Interviewer: What is the target, and where is the site?

Designer: It is a cupin domain-containing protein from unclassified Halobacteriales, possibly a single domain of it. The site spans several strands, neighbouring loops and the C-terminal tail. All structures and binding effects here come from computed models of the complex, not from measurements.

Interviewer: The target sequence is: MSEQASTPQIRRVEDIEYESVGAADGMEKGVLVGEEHGAPNLAIRRFTLAPGGSVPRHTNEIEHEQYVLEGEYVVGIDDTEYTVSAGDTLHIPAGVVHWYRNEGDEQGAFLCAVPTGDDEIKLVE

The starting design, a 76-residue minibinder, is: GLSPQEQKSEAFFDFFMTYREYVKNGGDEASYERLQKAAQRFALLYGHAEELKQNNGKLTRKQIREMAKKYFDELQ

Predicted complex (target, then binder):
């Protein structure tokens, strides 16, 4: 039961707070706009990936659409690795294994659009 | 052999996937045994070895849940 009825928002670049992604090496995540800002159906995040950084293999229960903002880095999807660079767009289907490596000497960065809602694995006692 | 980075990635993935299986199976004992082993390896490689020492080489269900929450929620 997703609710909307939200006020228009302008999120200023200086107001975006970035946090390290503990599962990754050298990745920071900033939520540009999402559910906590009154966006009922979509969230847009920006991720940075430092030189030498990496994100381990994982899946998500929702699809991810990404637009590469900076740099050139490796994205693994299923059994294939792709080199992506600024201007490229990616679609990662729900449930598909993916990972990242920045083997270059410049920061990588991408926007990531996802549906809002419950995407976490439920914990069992 | 695997590089240190590849070892961490493999351990993460095994923990991630066995945790999802455990949840999907309603926490049954068979999936928990697989999860326990994957979580132990993950704990060693991701800097949680102290939890293992506290429990003679095993993790409690609470410790596994806390690690999962900490590391999996951040991955989108």
């Amino acid at each position: 039961m997703s609710e909307q009825a939200s006020t228009p928002q302008i999120r200023r670049v200086e107001d975006i707070e970035y946090e390290s992604v503990g599962a990754a090496d050298g990745m920071e995540k900033g939520v540009l706009v999402g559910e906590e800002h009154g966006a009922p159906n979509l969230a847009i995040r920006r991720f940075t990936l430092a030189p030498g950084g990496s994100v381990p293999r994982h899946t998500n229960e929702i699809e991810h659409e990404q637009y590469v903002l900076e740099g050139e880095y490796v994205v693994g999807i299923d059994d294939t690795e792709y080199t992506v660079s600024a201007g490229d767009t990616l679609h990662i289907p729900a449930g598909v294994v993916h990972w990242y490596r920045n083997e270059g000497d410049e920061q990588g960065a991408f926007l990531c659009a996802v549906p809002t809602g419950d995407d976490e694995i439920k914990l069992v006692e | 052999g695997l590089s240190p980075q590849e070892q961490k990635s493999e351990a993460f993935f095994d923990f991630f996937m066995t945790y999802r299986e455990y949840v999907k199976n309603g926490g049954d004992e068979a999936s928990y045994e697989r999860l326990q082993k994957a979580a132990q390896r993950f704990a060693l490689l991701y800097g949680h070895a102290e939890e293992l020492k506290q429990n003679n080489g095993k993790l409690t269900r609470k410790q596994i849940r806390e690690m999962a929450k900490k590391y999996f929620d951040e991955l989108q």

Is the binder mutation pair p.Gln5Phe/p.Arg20Leu expected to enhance or reduce affinity?

Designer: In the binder's first helix, Gln5 hydrogen-bonds to target Ser54, while Arg20 bonds to target Thr59 and rests against Ile121. The pair is expected to do neither, so the starting design stays. Phe5 lies against target Ser54, Trp99 and Arg101, and Leu20 only grazes Ile121. New packing may offset the lost hydrogen bonds.

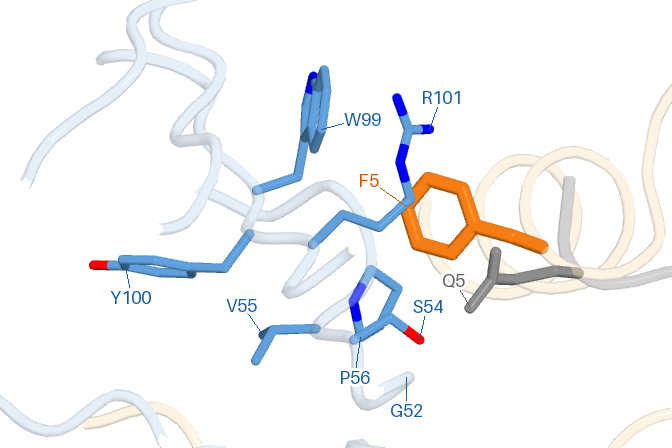
The p.Gln5Phe mutation near target Ser54, Trp99 and Arg101, with the old side chain gray, the new one orange and target residues blue. The close-ups each come from a single predicted structure, whose polar contacts are dashed; the text counts only contacts that most of the models share.

Interviewer: What is the impact of p.Phe12Val/p.Arg61Tyr on binding strength?

Designer: Binder Phe12 covers target Ala23 and Pro56; Arg61, in the binder's fourth helix, has no lasting contact. Predicted binding strength decreases. No reliable pose emerges, but valine may be too small to cover that nonpolar patch.

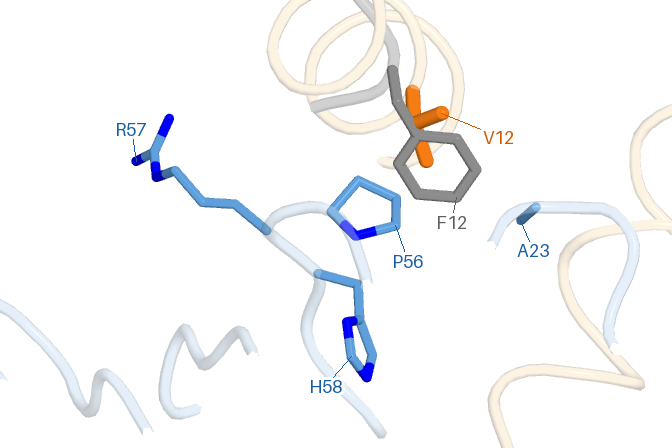
The p.Phe12Val mutation near target Ala23, Pro56 and His58.

Interviewer: How does binding shift, if at all, with p.Gln5Glu/p.Gly26Trp?

Designer: Binder Gln5 bonds to target Ser54, and Gly26, in a binder loop, has no steady partner. Predicted binding shifts downward. The binder's placement is uncertain, so contacts cannot explain why.

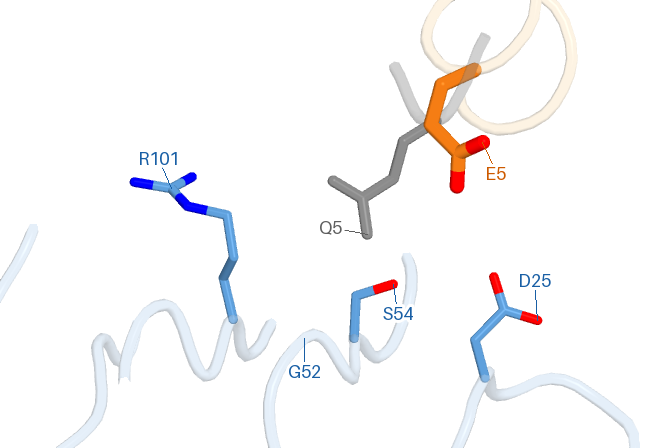
The p.Gln5Glu mutation near target Asp25, Ser54 and Arg101.

Interviewer: Is p.Val23Asp/p.Gln76Asp expected to be affinity-enhancing or affinity-reducing?

Designer: Binder Val23, in the first helix, touches target Ile121, and the terminal Gln76 only brushes target residues including Arg45, Phe47 and His64. It is expected to be enhancing, and becomes the best design so far.

Asp23 meets target Val124. Asp76 nestles among target Arg45, Phe47, His64 and Cys112, forming a salt bridge with Arg45 while its backbone hydrogen-bonds to His58, His98 and Tyr100. Binder Tyr46 also gains a bond to the backbone of target Ala23. An acidic chain end plausibly suits this arginine- and histidine-lined pocket, though neither mutation is tested alone.

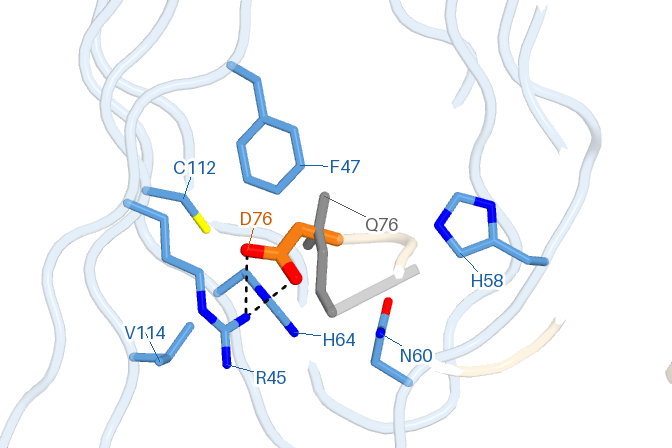
The p.Gln76Asp mutation near target Arg45, Phe47, His64 and Cys112.

Interviewer: What does p.Tyr19Phe/p.Leu75Gln do to binding strength?

Designer: Binder Tyr19, in the first helix, leans on target Leu123. Leu75, in the binder's tail, contacts target Ala23 and His58, with a backbone bond to Asn60. Predicted strength decreases sharply. There is no dependable pose; a polar amide may fit leucine's place poorly, and the missing tyrosine hydroxyl could also matter.

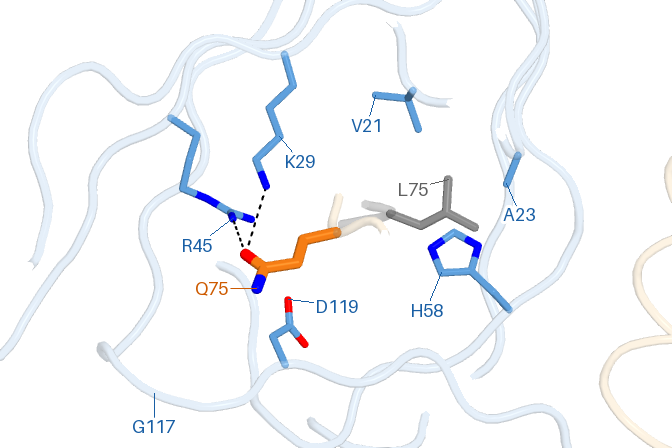
The p.Leu75Gln mutation near target Val21, Ala23 and His58.

Interviewer: Does binding shift with p.Phe12Leu/p.Phe16Leu?

Designer: On the binder's first helix, Phe12 covers target Ala23 and Pro56, and Phe16 meets target His58, Thr59 and Ile121. Modelled binding shifts downward. Leu12 keeps only target Pro56, and Leu16 only His58. Binder Gln5 and Ser9 lose hydrogen bonds, although Asp73 gains one to target Lys29. Shrinking both rings at once may loosen the helix's seating.

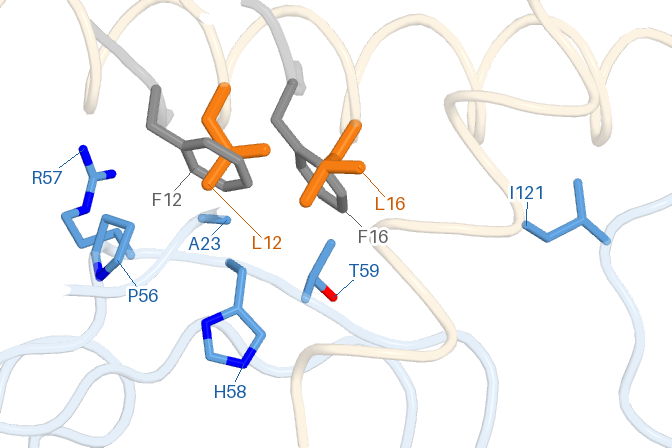
The p.Phe12Leu/p.Phe16Leu mutations near target Ala23, Pro56, His58 and Thr59.

Interviewer: Should we expect p.Tyr19Glu/p.Asp73Lys to enhance or reduce affinity?

Designer: Binder Tyr19 rests on target Leu123, while Asp73, in the fourth helix, skims target Lys29 and Ile121. It is expected to reduce it. Glu19 scarcely reaches the target's tail, Lys73 finds no steady partner, and binder Asp76 loses its salt bridge to target Arg45. Those losses probably outweigh new hydrogen bonds elsewhere.

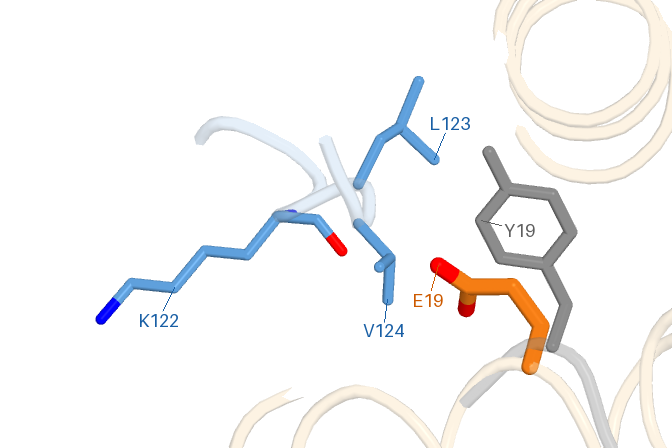
The p.Tyr19Glu mutation near target Lys122, Leu123 and Val124.

Interviewer: How does p.Lys8Asn/p.Leu75Ser affect binding strength?

Designer: Binder Lys8, in the first helix, forms a salt bridge with target Asp25, and Leu75 sits against target Ala23 and His58. Computed strength decreases greatly. The pose is unresolved, but asparagine lacks lysine's charge and serine lacks leucine's bulk, so either could contribute.

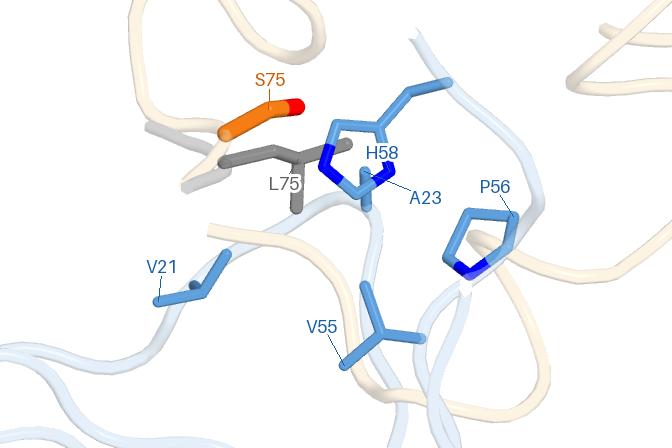
The p.Leu75Ser mutation, laid onto the earlier design's pose, near target Ala23, Val55 and His58.

Interviewer: Which way, if either, does binding move with p.Phe13Gln/p.Leu75Ile?

Designer: Binder Phe13, in the first helix, lies against target Arg57, His58 and Val97, and Leu75 against target Ala23 and His58. Predicted binding moves downward. With no trustworthy pose, I can only suggest that the lost ring or isoleucine's different branching disturbs the fit.

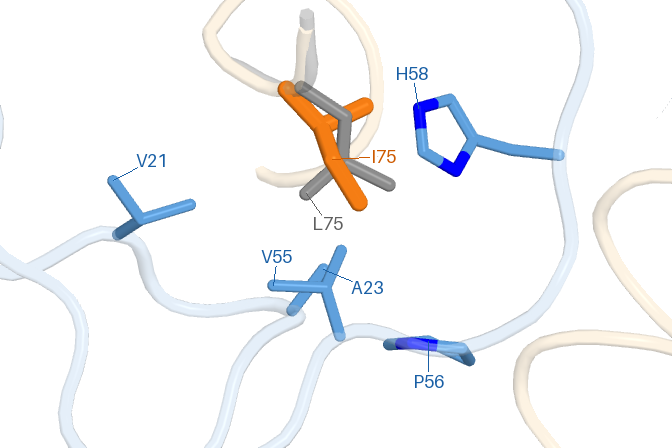
The p.Leu75Ile mutation near target Ala23, Val55 and His58.

Interviewer: Is p.Ser9Trp/p.Tyr71Met expected to raise or lower affinity?

Designer: Binder Ser9 touches target Pro56 and bonds to the backbone of Arg57. Tyr71, in the binder's fourth helix, covers target Gly22 and Ala23. It is expected to lower it. No clear pose results; tryptophan may crowd a tight spot, and methionine may replace a flat ring poorly.

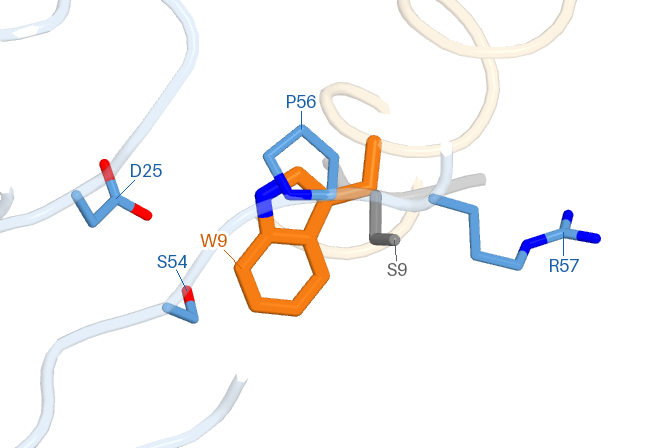
The p.Ser9Trp mutation near target Ser54, Pro56 and Arg57.

Interviewer: What is the impact of p.Phe16Leu/p.Asp23Val?

Designer: Binder Phe16 contacts target His58, Thr59 and Ile121, and Asp23 contacts target Val124. Predicted binding strength is essentially unaffected, and the pair is not kept. Leu16 retains target His58, Val23 meets target Lys122 and Val124, and binder Phe12 now reaches His58 too. Neither the ring at 16 nor the acid at 23 seems essential, which hints that Asp76 matters more in the earlier gain.

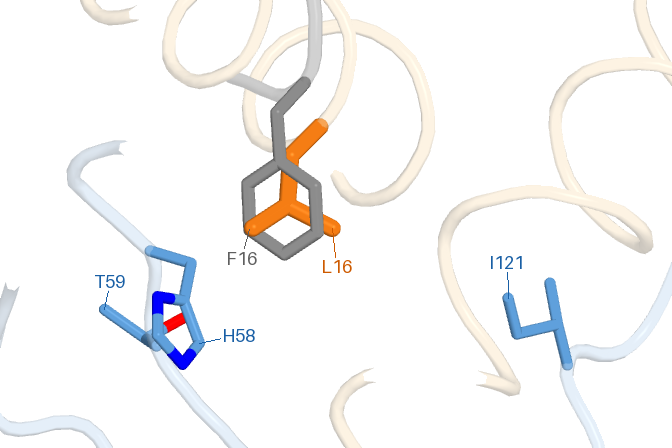
The p.Phe16Leu mutation near target His58, Thr59 and Ile121.

Interviewer: Can you tell me how binding shifts, if at all, with p.Phe13Gln/p.Leu75Thr?

Designer: Binder Phe13 again starts against target Arg57, His58 and Val97, and Leu75 against target Ala23 and His58. Predicted binding shifts far downward, without a reliable pose. The drop exceeds that with p.Phe13Gln/p.Leu75Ile, which differs only at 75, suggesting that this position prefers a larger, nonpolar side chain.

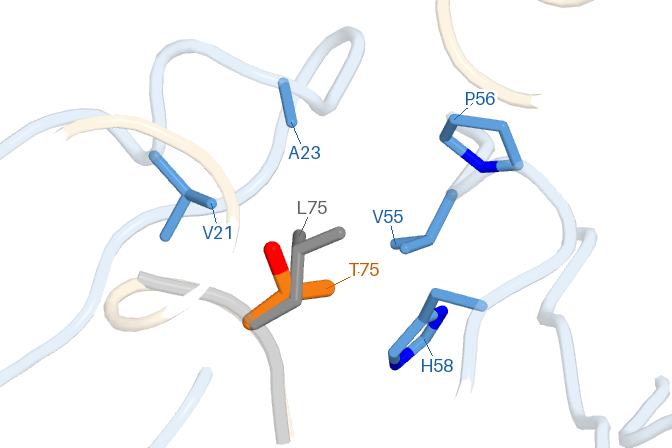
The p.Leu75Thr mutation near target Ala23, Val55 and His58.

Interviewer: Is p.Glu10Leu/p.Phe12Arg expected to enhance or reduce affinity?

Designer: Binder Glu10 only grazes target Arg57, while Phe12 covers target Ala23 and Pro56. It is expected to reduce it severely. The placement is uncertain, but putting a charge on that nonpolar patch is a plausible cause.

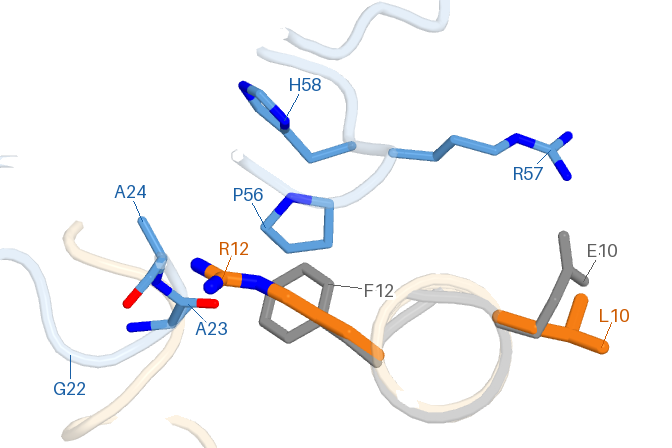
The p.Glu10Leu/p.Phe12Arg mutations, laid onto the earlier design's pose, near target Ala23, Pro56 and Arg57.

Interviewer: What happens to binding strength with p.Phe16Leu/p.Arg65Tyr?

Designer: Binder Phe16 meets target His58, Thr59 and Ile121; Arg65, in the fourth helix, lies along target Leu123 and Glu125. Predicted strength increases, making this the best design so far.

Leu16 keeps target His58, and Tyr65 spreads over target Ile121, Lys122 and Leu123. Binder Tyr19 gains contact with Ile121 and a bond to the Lys122 backbone. An aromatic ring probably suits the nonpolar side chains of the target's tail. Earlier pairs containing p.Phe16Leu bring no gain, which points toward Tyr65 without isolating it.

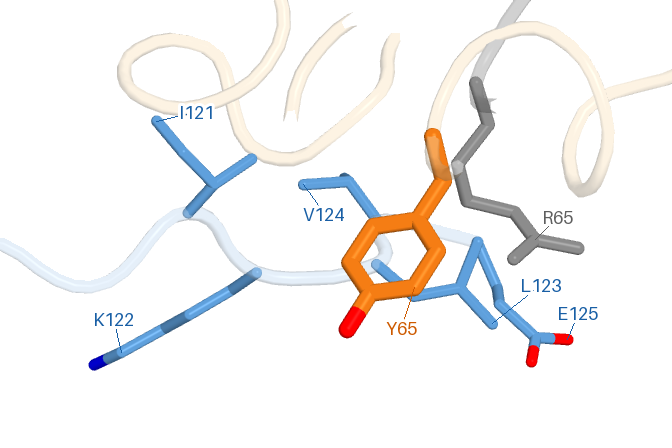
The p.Arg65Tyr mutation near target Ile121, Lys122 and Leu123.

Interviewer: How does binding shift, if at all, with p.Leu16Gln/p.Met67Ile?

Designer: Binder Leu16 touches target His58, and Met67, in the fourth helix, has no steady target contact. Predicted binding shifts upward, so both mutations join the best design so far. Gln16 keeps target His58 and adds a hydrogen bond to the backbone of Thr59. An amide may suit that exposed backbone, though Ile67, still off the interface, could help indirectly.

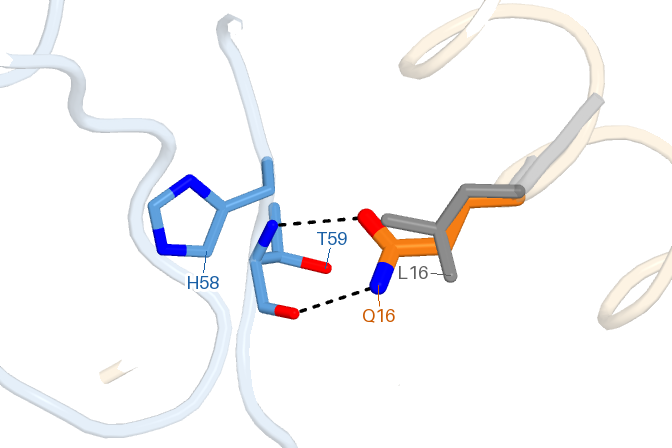
The p.Leu16Gln mutation near target His58 and Thr59.

Interviewer: Is p.Gln16His/p.Arg20Val expected to be affinity-enhancing or affinity-reducing?

Designer: Binder Gln16 engages target His58 and Thr59, while Arg20 hydrogen-bonds to Thr59 and forms a salt bridge with target Glu61. It is expected to be reducing. His16 still bonds to Thr59, but Val20 hardly reaches it, and binder Lys8 and Ser9 lose their links to the target. Losing arginine's polar contacts may be costly here; in the earlier, neutral trial with p.Arg20Leu, it had no salt bridge to lose.

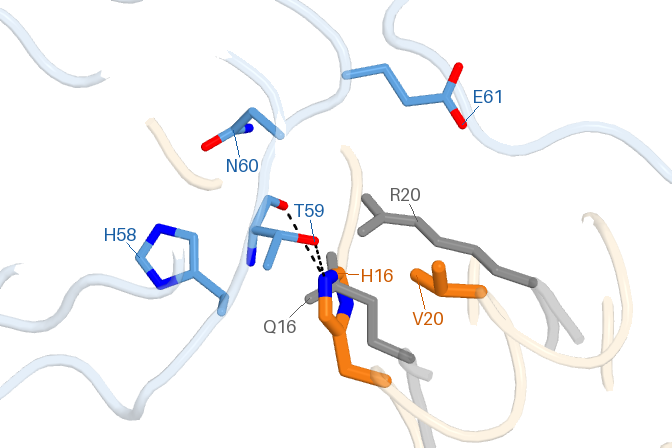
The p.Gln16His/p.Arg20Val mutations near target His58, Thr59 and Glu61.

Interviewer: Which design is best overall?

Designer: The one carrying p.Phe16Gln/p.Val23Asp/p.Arg65Tyr/p.Met67Ile/p.Gln76Asp. It is predicted to bind far better than the start, with a confidently modelled interface.

Its sequence is: GLSPQEQKSEAFFDFQMTYREYDKNGGDEASYERLQKAAQRFALLYGHAEELKQNNGKLTRKQIYEIAKKYFDELD

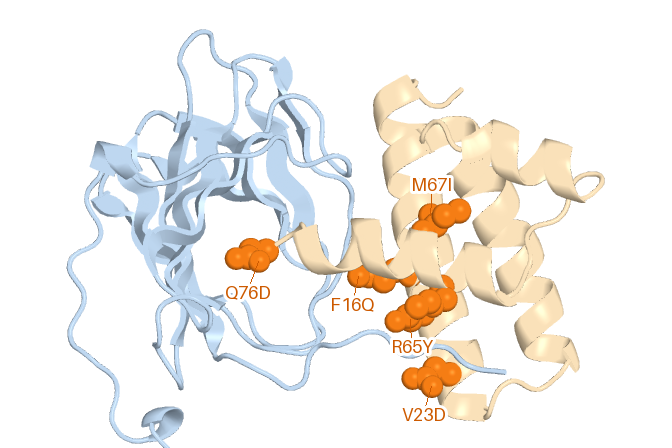
The whole final complex, with the target pale blue, the binder pale orange and side chains that differ from the start as orange spheres.

Interviewer: What does this target want from a binder?

Designer: The predictions favor a binder ending in leucine and aspartate: Leu75 against target Ala23, Val55, Pro56 and His58, and Asp76 in the pocket beside target Arg45. Along the binder's first helix, they favor aromatic rings at 12 and 13, a small serine at 9, a hydrogen-bonding glutamine at 16, and positive charges at 8 and 20 facing target Asp25 and Glu61. Binder tyrosines at 19 and 65 hold the target's tail, and another at 71 covers target Gly22 and Ala23.

Because the mutations come in pairs, these individual preferences are inferences. The predictions argue most strongly against polar residues at binder position 75 and a positive charge at 12, and also discourage shrinking 12, adding bulk at 9 or placing an acid at 19.